Designing a minibinder against a bacterial GGDEF domain-containing protein

Target: MAGVHFGFDNFKQLLELNIGISERLDESRSESFTLLYCDFSTVSQEVIKSSLESVLRTSDSIVNSESDYFFVLPYTDKYGAEIVKNMFRDFFARELDSYMVSYPKDGEKPRQLLEELRDTVSTTYQNDLRCLDKFIQYR

Starting binder: DDFLYELLYPLAKILNQSNREAGEYTEETIDEAANEILAFFKELAKNLGEGSPEDFAEELASVSYEQAREIVEEVAEENQ

Backbone model:
């Protein structure tokens, strides 16, 4: 099974759901879930689809905007998310632009997590992640 | 009650909103959504293992198809 694919416009609500899951688990855990961003722009849609089926668990969530892919990995720290990223890398046989943020260490609200992700990706790679702007409304 | 309002119902709402842009809700799409929710909860419970509160993983694993389907159908009827 290849995770659950949600609509991109529901990304904020999906993060709120995962915060709720984390709150029922253990409030002391600094990396309760991890949001993994990967740039799939160099990979064909057919190969992407196959990789999702091979790499992801049914409890993982997927949203995408064009070739920008975001995975919400419940009960997974950054070490575990790195394994997922490396599985994609190995499946595609190429390095991927990627970044990880974890709840609550990198932000306690969806906006904070997405803002950190967008800001770091834009300063590290040639991708401004403008698709996230609607979730990072100022005010 | 708490479990239903905090996890099952919100998950069904997000999935319904995501699926609305794909097409009409039918008996088949309600069944598919219910099965997807069950698979999500069962896999999550499996991954939580020994590191989670025992009752929470058990609650996730105990969701029935009938419970999931009832909530999905309710959400589909509200369409909001």
């Amino acid at each position: 099974m290849a995770g659950v694919h949600f609509g991109f416009d529901n990304f904020k609500q999906l993060l709120e759901l995962n915060i709720g899951i984390s709150e029922r688990l253990d409030e002391s855990r600094s990396e309760s879930f991890t949001l993994l961003y990967c740039d799939f722009s160099t990979v064909s849609q057919e190969v992407i689809k196959s990789s999702l089926e091979s790499v992801l668990r049914t409890s993982d969530s997927i949203v995408n905007s064009e070739s920008d892919y975001f995975f919400v990995l419940p009960y997974t720290d950054k070490y575990g998310a790195e394994i997922v990223k490396n599985m994609f890398r190995d499946f595609f046989a190429r390095e991927l632009d990627s970044y990880m943020v974890s709840y609550p260490k990198d932000g306690e609200k969806p906006r904070q997590l997405l803002e950190e992700l967008r800001d770091t990706v834009s300063t590290t790679y040639q991708n401004d992640l403008r698709c996230l702007d609607k979730f990072i409304q100022y005010r | 009650d708490d479990f239903l309002y905090e996890l099952l119902y919100p998950l069904a709402k997000i999935l319904n909103q995501s699926n609305r842009e794909a097409g009409e809700y039918t008996e088949e799409t309600i069944d598919e959504a219910a099965n997807e929710i069950l698979a999500f909860f069962k896999e999550l419970a499996k991954n939580l293992g020994e590191g989670s509160p025992e009752d929470f993983a058990e609650e996730l694993a105990s969701v029935s198809y009938e419970q999931a389907r009832e909530i999905v159908e309710e959400v589909a009827e509200e369409n909001q």

All structures and binding outcomes here are computed predictions, and none comes from an experiment.

Step 1. Binder F40 and N47, in helix 2, touch target S59 and R57 respectively, and N47 also hydrogen-bonds to S59. Binder E59, in helix 3, forms a salt bridge with target R24. What do F40Y, N47G and E59L do together?

Prediction: The variant is a far poorer predicted binder, with no reliable pose. Losing two polar links and putting glycine in a helix could both contribute.

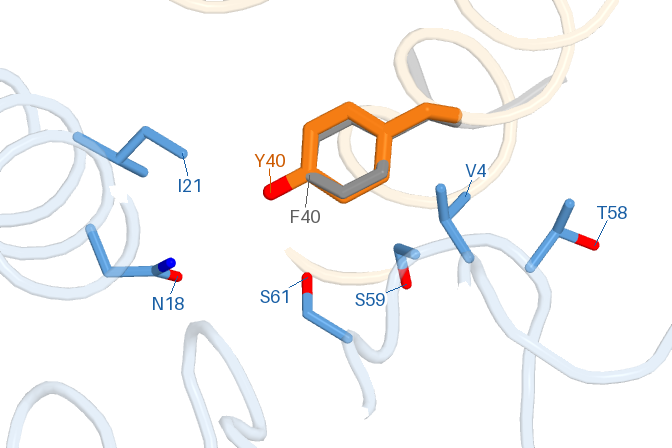
F40Y overlaid on the earlier pose near target I21, T58 and S59, with the old side chain gray, the new orange and the target blue. Throughout, dashed lines are the polar contacts of just the one model drawn; the discussion ignores those that don't recur across predictions.

Step 2. Binder L44 rests against target I21 and P74, L48 against L25 and Y75, and loop residue P53 against L25. How do L44T, L48E and P53E fare?

Prediction: The calculation strongly disfavors them and finds no dependable placement. Polar replacements for the leucines probably suit this hydrophobic patch badly, though no mutation is isolated.

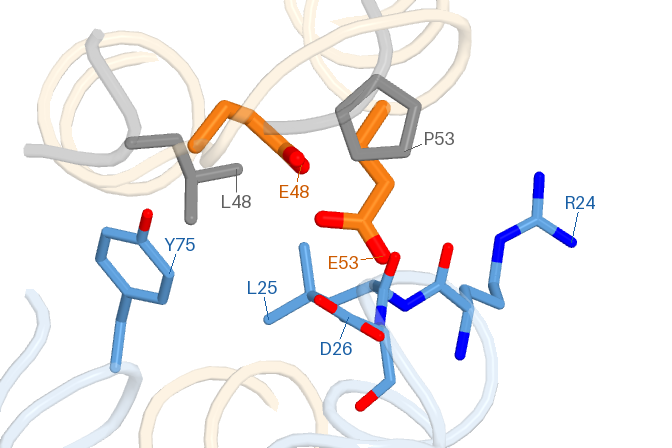
P53E and L48E overlaid on the earlier pose near target L25, D26 and Y75.

Step 3. Binder F40 contacts target S59, L44 contacts I21 and P74, and the G51 backbone hydrogen-bonds to Y75. What follows from F40L, L44N and G51W?

Prediction: By the model, binding is much less likely, and the pose is uncertain. Asparagine may cost hydrophobic packing, while tryptophan may strain the loop.

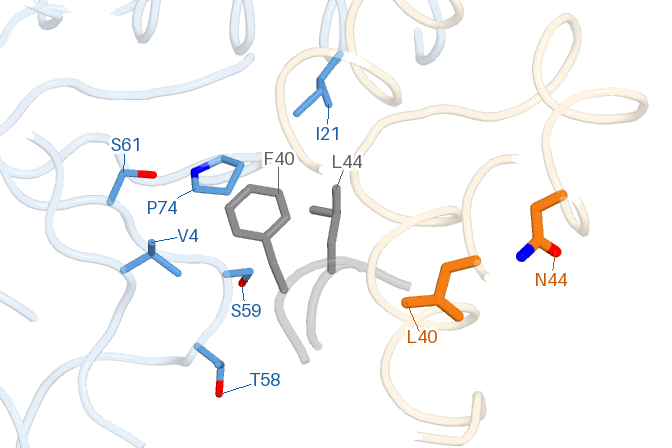
F40L and L44N overlaid on the earlier pose near target I21, S59 and P74.

Step 4. In binder helix 1, L7 touches target R24, and I14 lies against F6, N10, Q13 and L17. Binder P53 meets target L25. What about L7I, I14T and P53L?

Prediction: This combination is expected to hurt greatly, and no convincing complex emerges. One possible cause is that threonine covers less of the nonpolar surface around target F6 and L17.

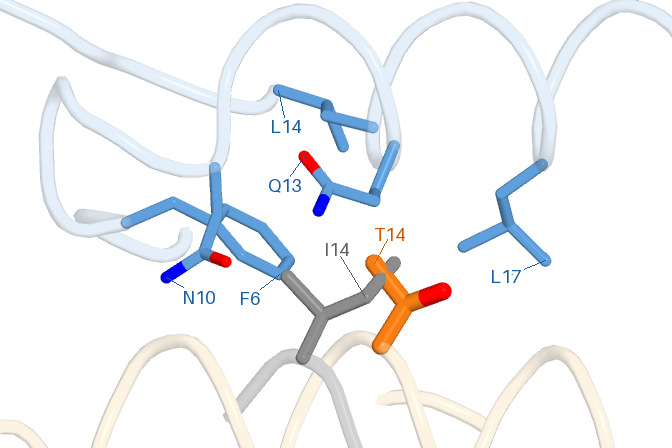
I14T with target F6, N10, Q13 and L17.

Step 5. Binder L4, in helix 1, has no steady contact with the target. Does L4T matter?

Prediction: It gives a better predicted binder and is carried forward. T4 makes no steady contact either, so the interface does not explain the gain.

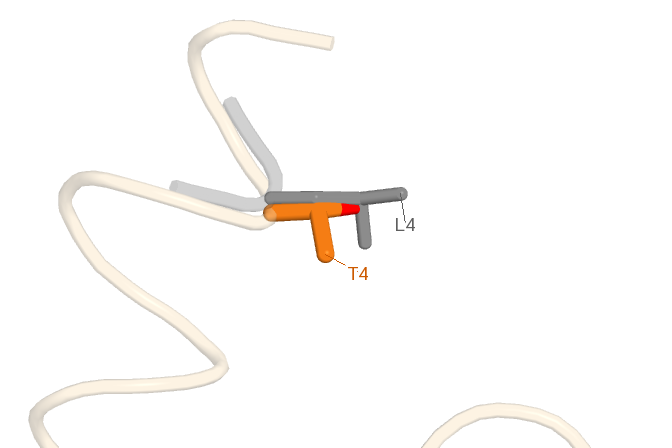
L4T, with no target residue close enough to draw.

Step 6. Binder L60, in helix 3, also lacks a steady target contact. What does L60Y do?

Prediction: A much weaker binder is expected. Y60 grazes target I21, R24 and L25. Binder F3 gains contact with target R24, but P53 loses L25. The larger ring may disturb packing between the binder's helices.

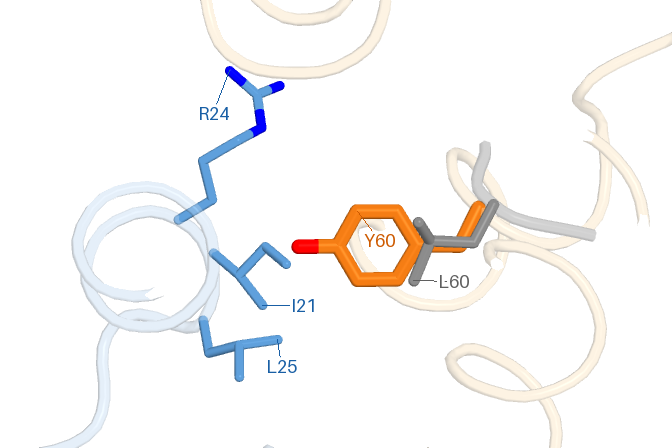
L60Y with target I21, R24 and L25.

Step 7. Binder E6, in helix 1, forms a salt bridge with target R24. How does E6Q compare with the best design so far?

Prediction: The calculation rates the two about equally, and E6 stays. Q6 hydrogen-bonds to target R24, suggesting that a neutral polar partner suffices here.

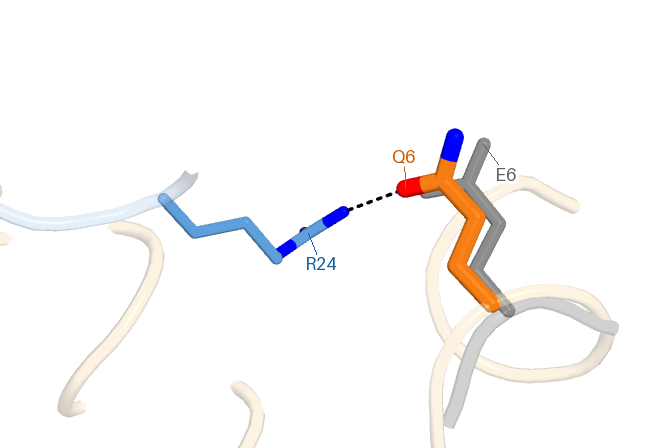
E6Q with target R24.

Step 8. Binder D2 and P10, in helix 1, only brush target R24 and L17 respectively, while P53 packs against L25. What do D2N, P10Q and P53R bring?

Prediction: The trio is favored by the calculation, and all three are kept. N2 has no steady contact, and Q10 still brushes target L17. R53 retains the L25 contact and hydrogen-bonds to the backbone of target R24 and L25, despite R24's nearby positive charge. Binder F3 gains target G20 and R24, L7 gains L17, and E6 loses its salt bridge. The new hydrogen bonds or the removal of a helical proline could be responsible.

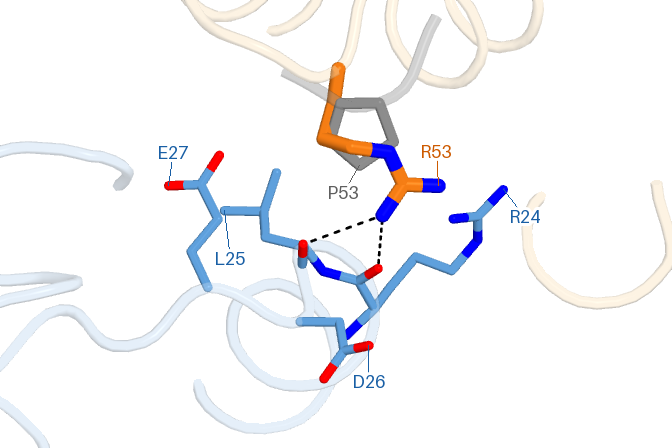
P53R with target R24, L25, D26 and E27.

Step 9. Binder R53 now touches target L25 and bonds to the backbone there, close to positive R24. What happens with R53E?

Prediction: The mutation is expected to help, and it joins the best design so far. E53 packs against target L25, D26 and Y75 and hydrogen-bonds to the backbone of D26 and E27, while binder L48 loses L25. These new contacts apparently outweigh repulsion from the two acidic target side chains. E53 also appeared in step 2, which points to the leucine mutations there, although the background differed.

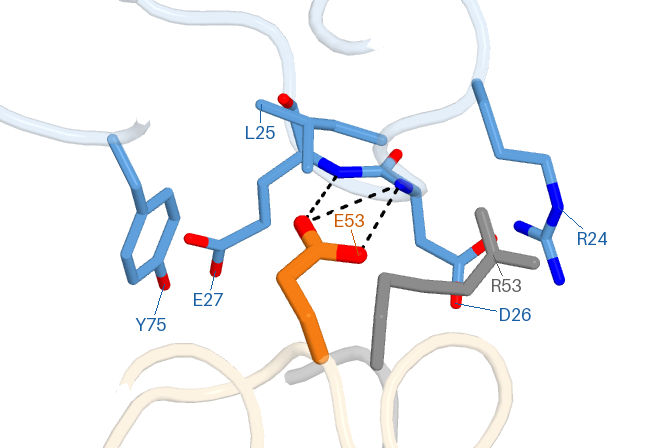
R53E with target R24, L25, D26, E27 and Y75.

Step 10. Binder L11, in helix 1, sits against target F6 and L17. What is the effect of L11P?

Prediction: The variant is far less likely to bind, by the model, and has no trustworthy pose. Proline probably distorts the helix as well as removing leucine's hydrophobic reach.

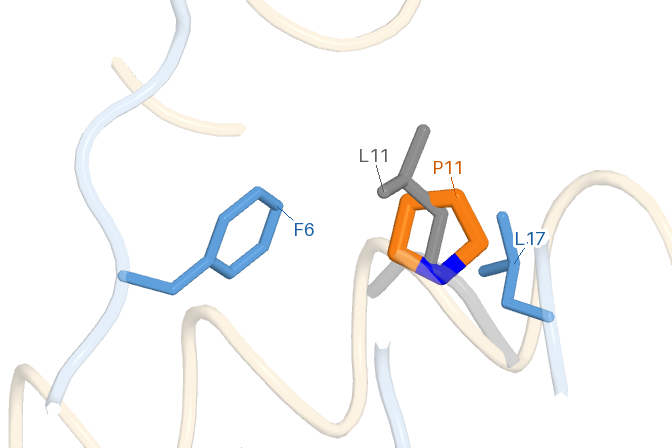
L11P overlaid on the earlier pose near target F6 and L17.

Step 11. Binder R20, in helix 1, makes no lasting target contact. How does R20K fare?

Prediction: Expected binding is essentially unchanged, and R20 stays. Lysine keeps the positive charge and likewise makes no steady contact.

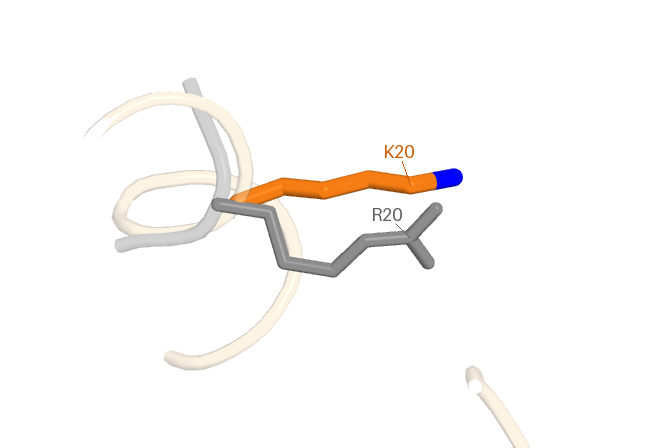
R20K, with no target residue within drawing range.

Step 12. Binder I14 covers target F6, N10, Q13 and L17. A39, in helix 2, touches target T58 and makes a backbone hydrogen bond with it, and E59 pairs with R24. What do I14K, A39S and E59W do?

Prediction: They yield a much poorer predicted binder that the model cannot place reliably. A charge on the hydrophobic patch and the loss of the salt bridge are both plausible causes.

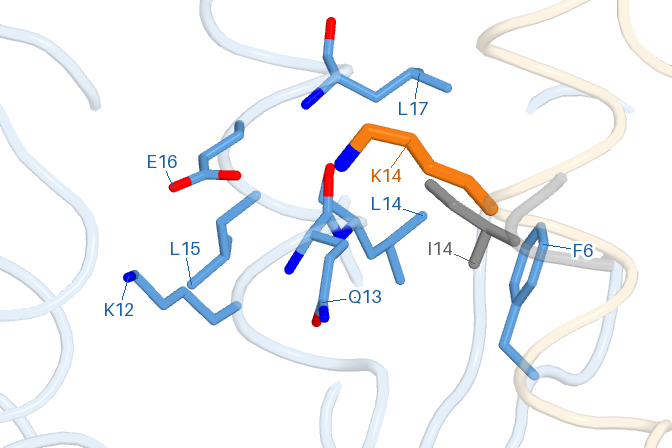
I14K overlaid on the earlier pose near target F6, Q13 and L17.

Step 13. Binder L11 contacts target F6 and L17, A39 contacts T58, and L48 contacts Y75. What comes of L11A, A39L and L48A?

Prediction: The set is heavily disfavored by the calculation. All three new residues only skim the target, and binder E43 and E53 lose target R57 and L25 respectively. Alanine is probably too short to replace one or both leucines.

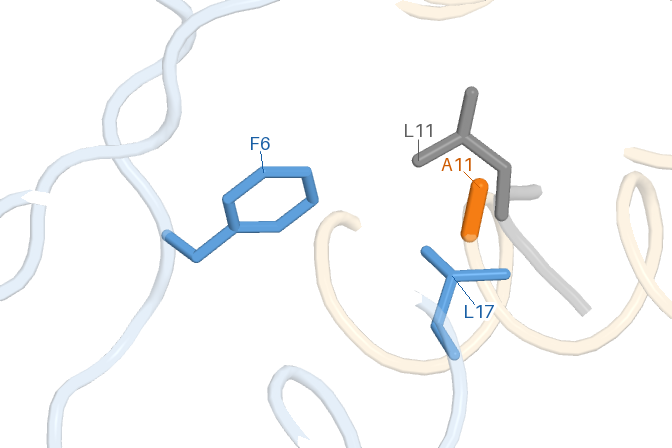
L11A with target F6 and L17.

Step 14. Binder A39 lies against target T58, with a backbone hydrogen bond. What does A39L do alone?

Prediction: The model sees little difference, so A39 remains. L39 keeps both interactions, as might be expected when the bond uses the backbone. This suggests that the alanine mutations drove the loss in step 13.

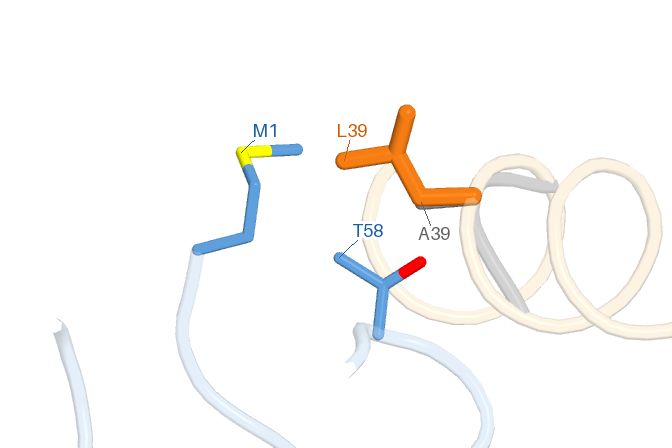
A39L with target M1 and T58.

Step 15. Binder F56, in helix 3, packs against target I21, R24 and L25. How does F56L compare?

Prediction: Binding is expected to be far weaker. L56 makes only glancing contact with target R24 and L25 and no longer reaches I21. Binder D1 gains a salt bridge to target R24, but E53 loses its bond to E27. The site seems to need the broad aromatic ring.

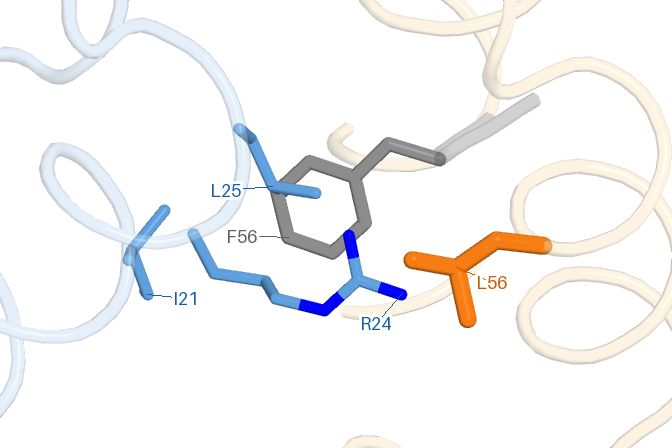
F56L with target I21, R24 and L25.

Step 16. In binder helix 1, Q10 grazes target L17 and Q17 grazes N10. S18 touches target F6 and hydrogen-bonds to N10 and the G7 backbone. What about Q10I, Q17S and S18L?

Prediction: These mutations are expected to hurt badly. I10 packs against target L17, but S17 and L18 make no steady contacts. Binder I14 trades target L17 for L14, and N16 meets H5 and F6, suggesting a shifted helix. Losing the hydrogen bonds of S18 is a likely contributor, though it is not tested alone.

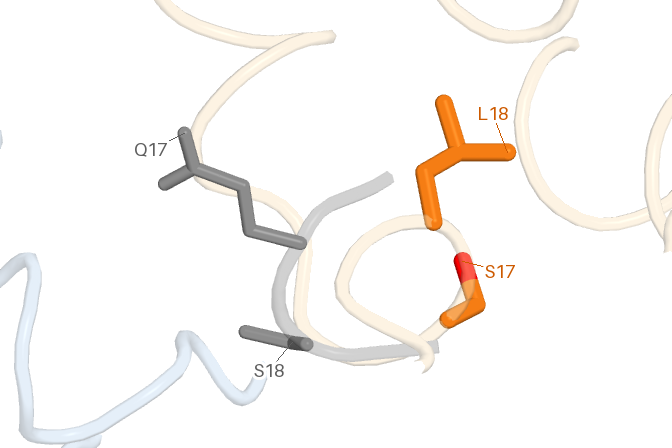
S18L and Q17S, with the old binder overlaid on the new pose and no target residue close enough to draw.

The best design overall comes from step 9 and carries D2N, L4T, P10Q and P53E. It is a far better predicted binder than the start, with a confidently modelled interface.

Final binder: DNFTYELLYQLAKILNQSNREAGEYTEETIDEAANEILAFFKELAKNLGEGSEEDFAEELASVSYEQAREIVEEVAEENQ

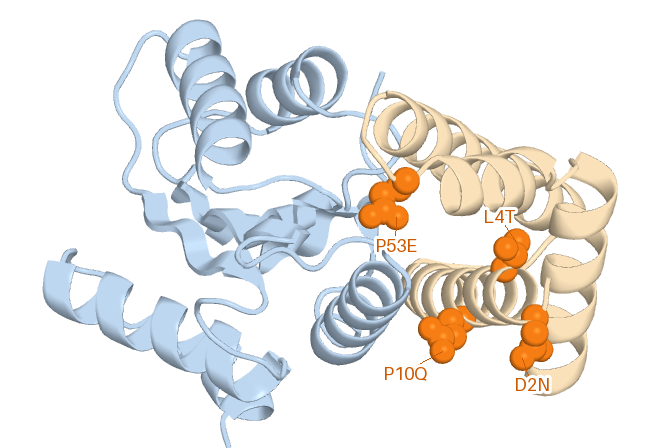
The final complex, with the target pale blue, the binder pale orange and the mutated side chains as orange spheres.

For this target, the predictions favor hydrophobic coverage of two patches. Binder L7, L11, I14 and L15 cover the surface around target F6 and L17, while F40, L44, L48 and F56 cover I21, L25, P74 and Y75. Single mutations support leucine over proline at 11 and phenylalanine over leucine at 56. The evidence for the others comes from combined mutations or contacts alone.

Around these patches, the favored design places a small hydrogen-bonding serine at binder 18 for target G7 and N10, glutamate at 53 for the backbone of target D26 and E27, and glutamate at 59 for target R24. Binder positions 6, 20 and 39 tolerate the substitutions tried singly. The predictions argue against shrinking or charging the hydrophobic contacts, putting proline in the middle of helix 1, or placing a bulky tyrosine at binder position 60.